User: The target is an HD/PDEase domain-containing protein from the Parcubacteria group: MNHTPQIKKAIQFAARKHHGQMRIVRGKLPYIVHPFSVAILVAEDGASDDVVTAALLHDTLEDTDTTREEIAKVFNEDVAVLVESVSEIKEKNEHTLSWHERKNEYIALVERASDDALLIAIADKIDNTESRLEEYEQEGESLLKHWGQPNEEYLWFHGEVLKIAEERLPDHRLTKRLAEVHAQEKAISTQ

The starting minibinder is: DDDDDDDEEEELEEEIEELENLLAFIKKQLKKFKKGSRGSVIAREFLDFVREQLKIVRKMKKRRR

Computed backbone of the complex, before any changes:
């Protein structure tokens, strides 16, 4: 494998931007584990260095003070466009959007995004779903409540992203993996 | 409070614990990848970064004790 200076820079950038943020679900595990996991999912799929970089940065617009302009300047425009394509908006027409409204806007954004951005979104939902499955396995449903919404809202949201993936990339390895973990998520949500 | 030496030492201890947990997570992920794969390369870059941060923070804590 050749040297990847852009990816090394992206790891350092994401780690600095997410410093002090914790993955909600494992106590003292830093948030950076999530972007790291998303990046390796797309990298193992053969994604370009720009896509891997964008995966590492995909929550920086949403969860940190990072701007689109900063990403473009530090990396390049293609990375900035990819990150923007998978970053949810939190306000529209001067109104704060509800959780469900934000996810609808995200679904619409991903639906019209490039295939590369869609792959980042698929990998993102794979990691989120796997995390929820791990938590359920460890401590059952009570640990899941700090995700902030009822389980059926997450099933709906992950299912909508899976629908897009199945329509646009039906034979893709990551689409099949998302379908598998989503089915497991449904199974733990039954009475 | 940021101006208390005890508060600063506690923050360093907490950061070390977080980095140690991160290190363990990355090592566990490395076991899932074939040697030389892109995932393995990225995971090793991340591992090296965390190891360097741990070294820095441990050195800072040692100086304060």
């Amino acid at each position: 494998m050749n040297h990847t200076p852009q990816i090394k820079k992206a790891i350092q950038f994401a780690a600095r931007k997410h410093h002090g943020q914790m993955r909600i679900v494992r106590g003292k595990l830093p948030y950076i584990v999530h972007p790291f996991s998303v990046a390796i999912l797309v990298a193992e799929d053969g994604a370009s260095d720009d896509v891997v970089t964008a995966a590492l940065l995909h929550d920086t617009l949403e969860d940190t003070d990072t701007t689109r302009e900063e990403i473009a300047k530090v990396f390049n425009e293609d990375v900035a466009v990819l990150v923007e394509s998978v970053s949810e908006i939190k306000e529209k027409n001067e109104h704060t959007l509800s959780w469900h409204e934000r996810k609808n806007e995200y679904i619409a954004l991903v639906e019209r995004a490039s295939d590369d951005a869609l792959l980042i979104a698929i990998a993102d939902k794979i990691d989120n779903t796997e995390s929820r499955l791990e938590e359920y396995e460890q401590e059952g449903e009570s640990l899941l409540k700090h995700w902030g919404q009822p389980n059926e809202e997450y099933l709906w949201f992950h299912g909508e992203v899976l629908k897009i993936a199945e329509e646009r990339l039906p034979d893709h390895r990551l689409t099949k993996r998302l379908a598998e973990v989503h089915a497991q998520e449904k199974a733990i949500s039954t009475q | 409070d940021d101006d208390d030496d005890d508060d600063e030492e506690e923050e360093l201890e907490e950061e070390i614990e977080e980095l140690e947990n991160l290190l363990a997570f990355i090592k566990k992920q490395l076991k899932k990848f074939k040697k030389g794969s892109r995932g393995s390369v990225i995971a090793r870059e991340f591992l090296d970064f965390v190891r360097e941060q741990l070294k820095i923070v441990r050195k800072m804590k040692k100086r304060r004790r």

Where do they meet?

Advisor: Two binder helices and their connecting loop lie across a largely hydrophobic target surface that includes Ile11, Pro30, Ile32, Val33, Phe36 and Ile40. Target His19 and Lys28 border one end, Glu44 and Asp49 the other. All structures and binding changes here are computed predictions, not lab measurements. Each round's swaps are made in the binder and compared with the reference, the best design so far.

User: What do E15K and L22I do in the first helix?

Advisor: The pair underperforms in silico and is dropped. Lys15 hydrogen-bonds to target His19, which Glu15 only grazes, while Ile22 keeps target Pro30 but trades Ile32 for Val33. Binder Asn21 and Arg38 each lose a backbone hydrogen bond, possibly outweighing the gain.

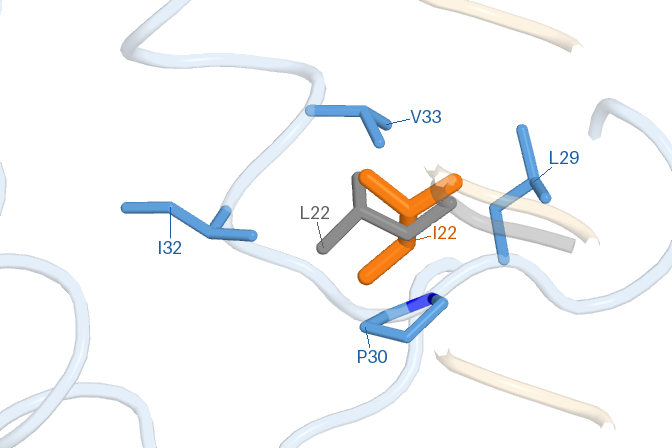
L22I beside target Pro30, Ile32 and Val33, with the old side chain gray, the new one orange and the target blue. Here and below, any dashes link polar atoms that lie close in one sampled model; the text follows the consensus of the predictions, so the two can differ.

User: And R38W with F46I, in the second helix?

Advisor: This is a poorer predicted binder. Trp38 still touches target Ala43 but cannot make arginine's salt bridge to Asp49. Ile46 exchanges target Ile32 for Ile40, and binder Ser37 loses its hydrogen bond to target Glu44.

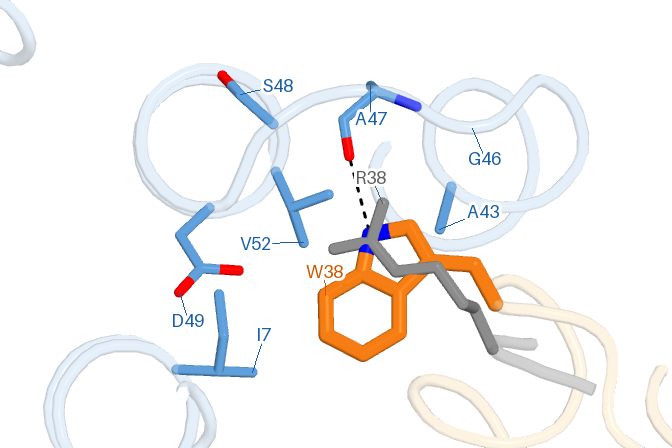
R38W near target Ala43, Gly46 and Asp49.

User: How about F25W and I42V?

Advisor: They come out about level in silico, so the reference stays. The larger Trp25 keeps phenylalanine's contacts with target Leu29, Val33 and Phe36 and adds Ser37. Val42 moves from target Ile40 to Ala43 and Val52. The effects may cancel, or both may be small.

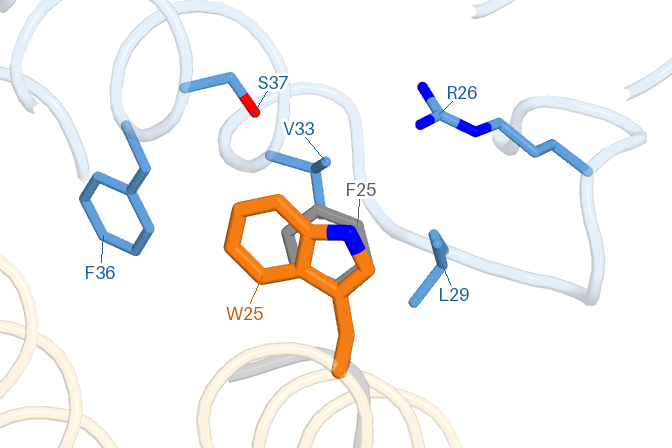
F25W against target Leu29, Val33, Phe36 and Ser37.

User: What happens with F33H and E45M?

Advisor: This design outperforms the reference in silico and replaces it. In the loop, His33 keeps phenylalanine's contacts with target Ile40 and Glu44 and adds a hydrogen bond to the latter. Where Glu45 hardly reaches the target, Met45 lies along its His3, Ile7, Lys8 and Ile11. A flexible nonpolar chain plausibly suits that surface, though either swap could drive the gain.

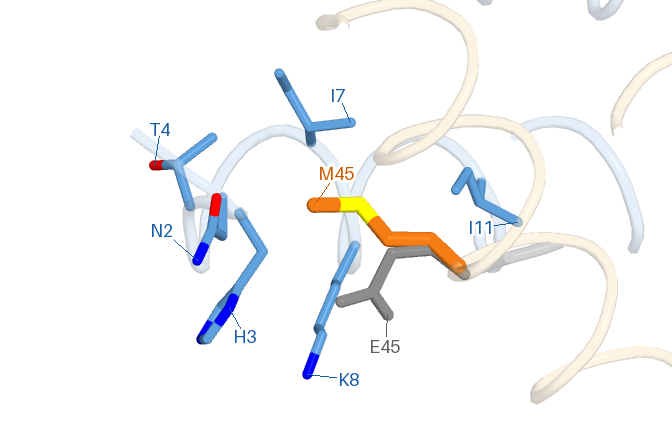
E45M beside target His3, Ile7, Lys8 and Ile11.

User: What about E18F and S37D?

Advisor: Predicted binding is far poorer. Phe18 touches target Met22 and Pro30, as glutamate does. Asp37 loses serine's hydrogen bond to target Glu44, and the backbone bond from binder Gly39 goes too. Repulsion between the two carboxylates is a likely cause.

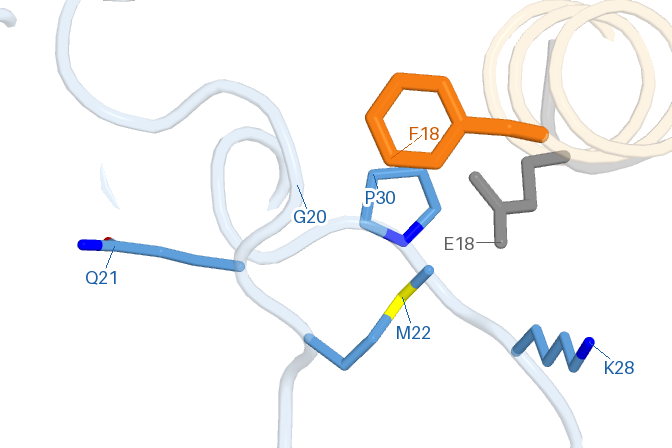
E18F near target Met22 and Pro30.

User: And E18H together with F25W?

Advisor: The result is a better predicted binder and becomes the reference. His18 adds target Lys28 to the contacts with Met22 and Pro30, and Trp25 again extends to target Ser37. Since F25W brings no net gain alongside I42V, histidine may matter here, but neither swap is tested alone.

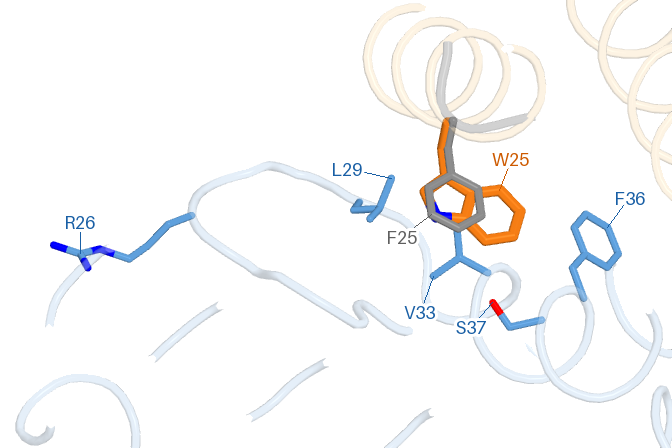
F25W with target Leu29, Val33, Phe36 and Ser37.

User: How do L22H and R38W fare?

Advisor: They underperform by a wide margin in silico. His22 puts a polar ring among hydrophobic residues and trades target Ile32 for Val33. Trp38 reaches target His3 and Ile7, but the Asp49 salt bridge disappears, as does binder Ser37's bond to target Glu44. Extra nonpolar contact may be a poor substitute for these.

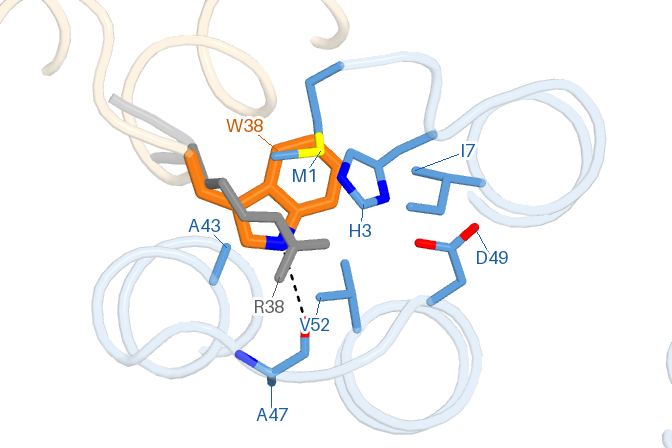
R38W among target His3, Ile7, Ala43 and Asp49.

User: What do R38I and V41Y give?

Advisor: A poorer predicted binder. Ile38 retains target Ala43 but loses both the Asp49 salt bridge and the hydrogen bond to Ala47's backbone, again suggesting that arginine's charged tip matters. Tyr41 gives up valine's contact with target His3 and only brushes Thr4.

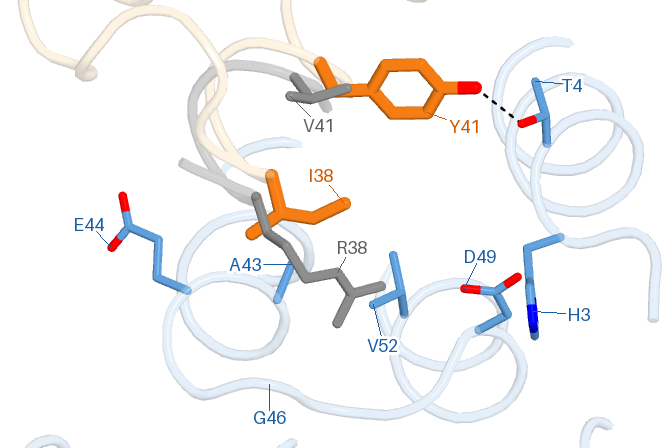
R38I and V41Y near target His3, Thr4, Ala43 and Asp49.

User: And I42N with F49M?

Advisor: In silico, this pair underperforms badly. Ile42 rests against target Ile7, whereas Asn42 scarcely meets Ile7, Ala43 or Val52, whose nonpolar side chains offer an amide no partner. Met49 keeps target Ile11 and Ala15 but leaves Gln12 for Phe36.

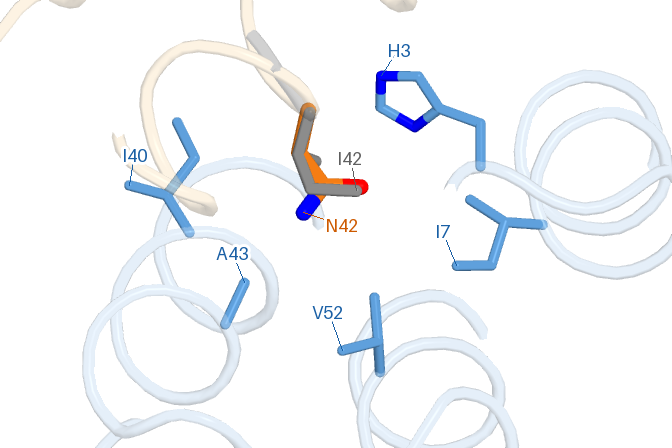
I42N facing target Ile7, Ala43 and Val52.

User: What comes of N21G and F49L?

Advisor: The design is a poorer predicted binder. Gly21 lacks the side chain with which asparagine hydrogen-bonds to the backbone of target Gly27 and Lys28, and it may also loosen the helix. Leu49 stays on target Ile11 and Gln12 but shifts from Ala15 to Lys8.

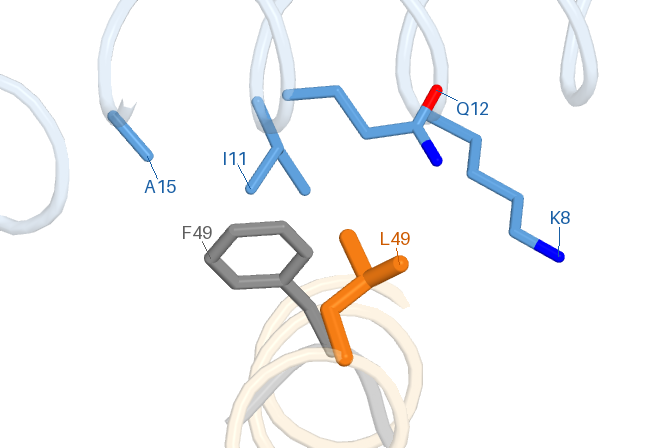
F49L beside target Lys8, Ile11, Gln12 and Ala15.

User: What about E15G and L22A?

Advisor: These underperform in silico. In this reference Glu15 hydrogen-bonds to target His19, and glycine loses that contact. Ala22 reaches only target Pro30, where leucine also meets Ile32 and Phe36, so it is probably too small for the hollow.

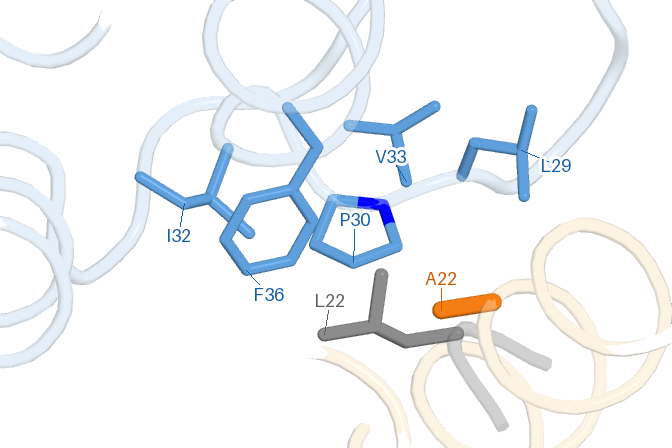
L22A near target Pro30, Ile32 and Phe36.

User: How do W25L and F49Y compare?

Advisor: Together they make a poorer predicted binder. Leu25 keeps only target Val33, surrendering Leu29, Phe36 and Ser37, which suggests that this surface needs a broad ring. Tyr49 matches phenylalanine's contacts with target Ile11, Gln12 and Ala15. Binder Glu15 also loses hold of target His19.

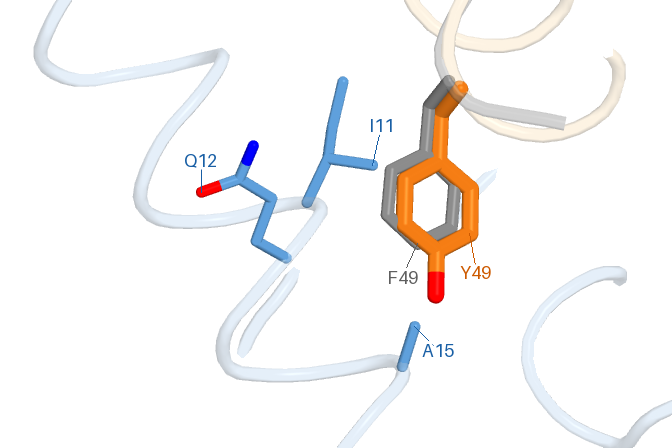
F49Y against target Ile11, Gln12 and Ala15.

User: And E15H with S40H?

Advisor: Predicted binding is essentially unchanged, and the reference stands. His15 still touches target His19, though without glutamate's hydrogen bond, so that bond seems dispensable. His40, like serine, only skims target Glu44.

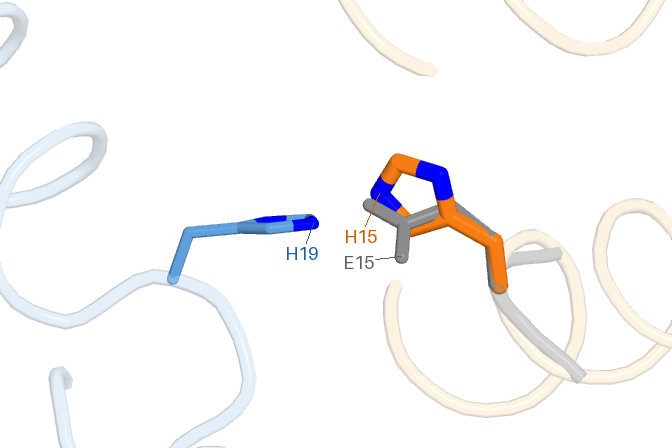
E15H next to target His19.

User: What do L22V and F46Q do?

Advisor: They outperform the reference in silico and are carried forward. Val22 keeps target Pro30, Ile32 and Phe36 and adds Val33. Gln46 loses phenylalanine's contact with target Leu56, but retains Ile11, Phe36 and Ile40 and hydrogen-bonds to Phe36's backbone. Binder Trp25, Ile26 and Ile42 gain contacts too, so the smaller side chains may let the helices settle closer. The credit cannot be divided between the swaps.

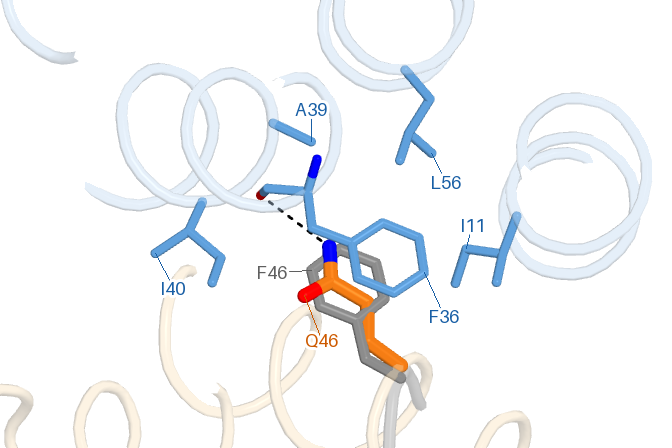
F46Q among target Ile11, Phe36, Ile40 and Leu56.

User: How about V41N and F49H?

Advisor: The design roughly ties in silico and is not adopted. Neither valine nor asparagine at 41 has a lasting target contact. His49 meets target Ile11, Gln12 and Ala15 just as phenylalanine does, so another flat ring can apparently serve.

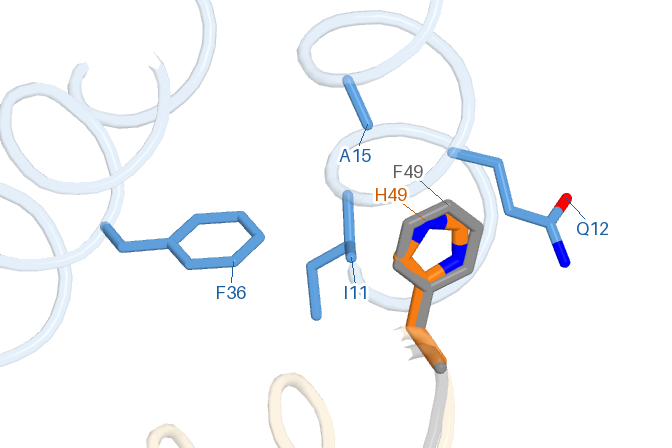
F49H against target Ile11, Gln12 and Ala15.

User: What happens with V22F and M45I?

Advisor: This is a much poorer predicted binder. Phe22 touches the same target residues as valine, so its contacts alone explain little, though its bulk may crowd the site. The shorter, branched Ile45 reaches only target Ile11, abandoning Thr4, Ile7 and Lys8. Binder Glu17 also loses its salt bridge to target Lys28.

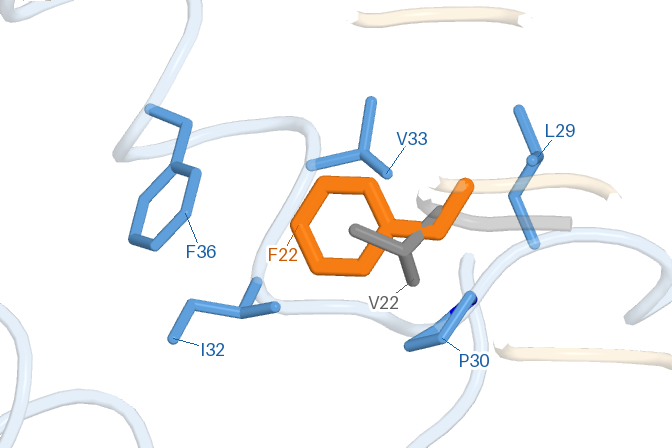
V22F among target Pro30, Ile32, Val33 and Phe36.

User: And E15D with G39A?

Advisor: The pair underperforms in silico. Asp15, shorter than glutamate, no longer holds target His19. Ala39 touches target Glu44 but loses glycine's backbone hydrogen bond to it, perhaps because the added methyl gets in the way. Binder Val22 also slips off target Ile32 and Phe36.

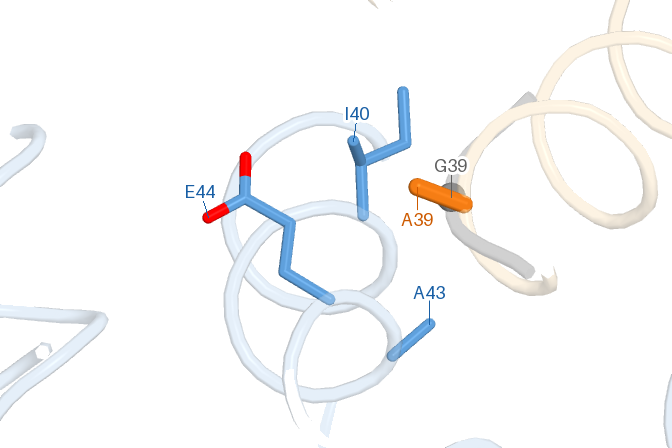
G39A near target Ile40, Ala43 and Glu44.

User: Which design is best overall?

Advisor: The one carrying E18H, L22V, F25W, F33H, E45M and F46Q. It is a far better predicted binder than the start, with a confidently modelled interface.

Its sequence is: DDDDDDDEEEELEEEIEHLENVLAWIKKQLKKHKKGSRGSVIARMQLDFVREQLKIVRKMKKRRR

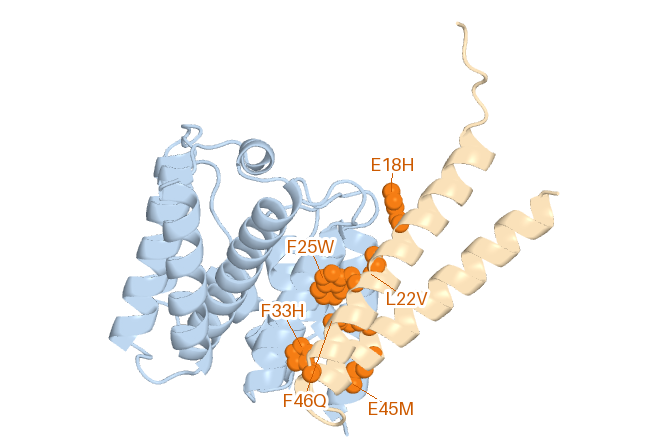
The final complex, with the target pale blue, the binder pale orange and the side chains that differ from the start as orange spheres.

User: So what does this target want from a binder?

Advisor: The swaps come in pairs, so preferences at single positions are inferences. In the hydrophobic center, the predictions favor a compact valine at binder position 22, against target Pro30, Ile32, Val33 and Phe36, with a broad aromatic such as tryptophan at 25. Along the second helix they favor a branched nonpolar residue at 42, methionine at 45 reaching target Ile7 and Lys8, glutamine at 46 bonding to target Phe36's backbone, and phenylalanine or histidine at 49 over target Ile11 and Ala15.

Around the rim they favor polar partners. Binder His33, Ser37 and Gly39 surround target Glu44, and binder Arg38 pairs with target Asp49. At the other end, binder Asn21 bonds to target Lys28's backbone, His18 lies on target Met22 and Pro30, and glutamate or histidine at 15 reaches target His19.

The predictions weigh against an acid at binder position 37, nonpolar replacements for Arg38, asparagine at 42, leucine at 25, and either a bulky ring or a tiny side chain at 22.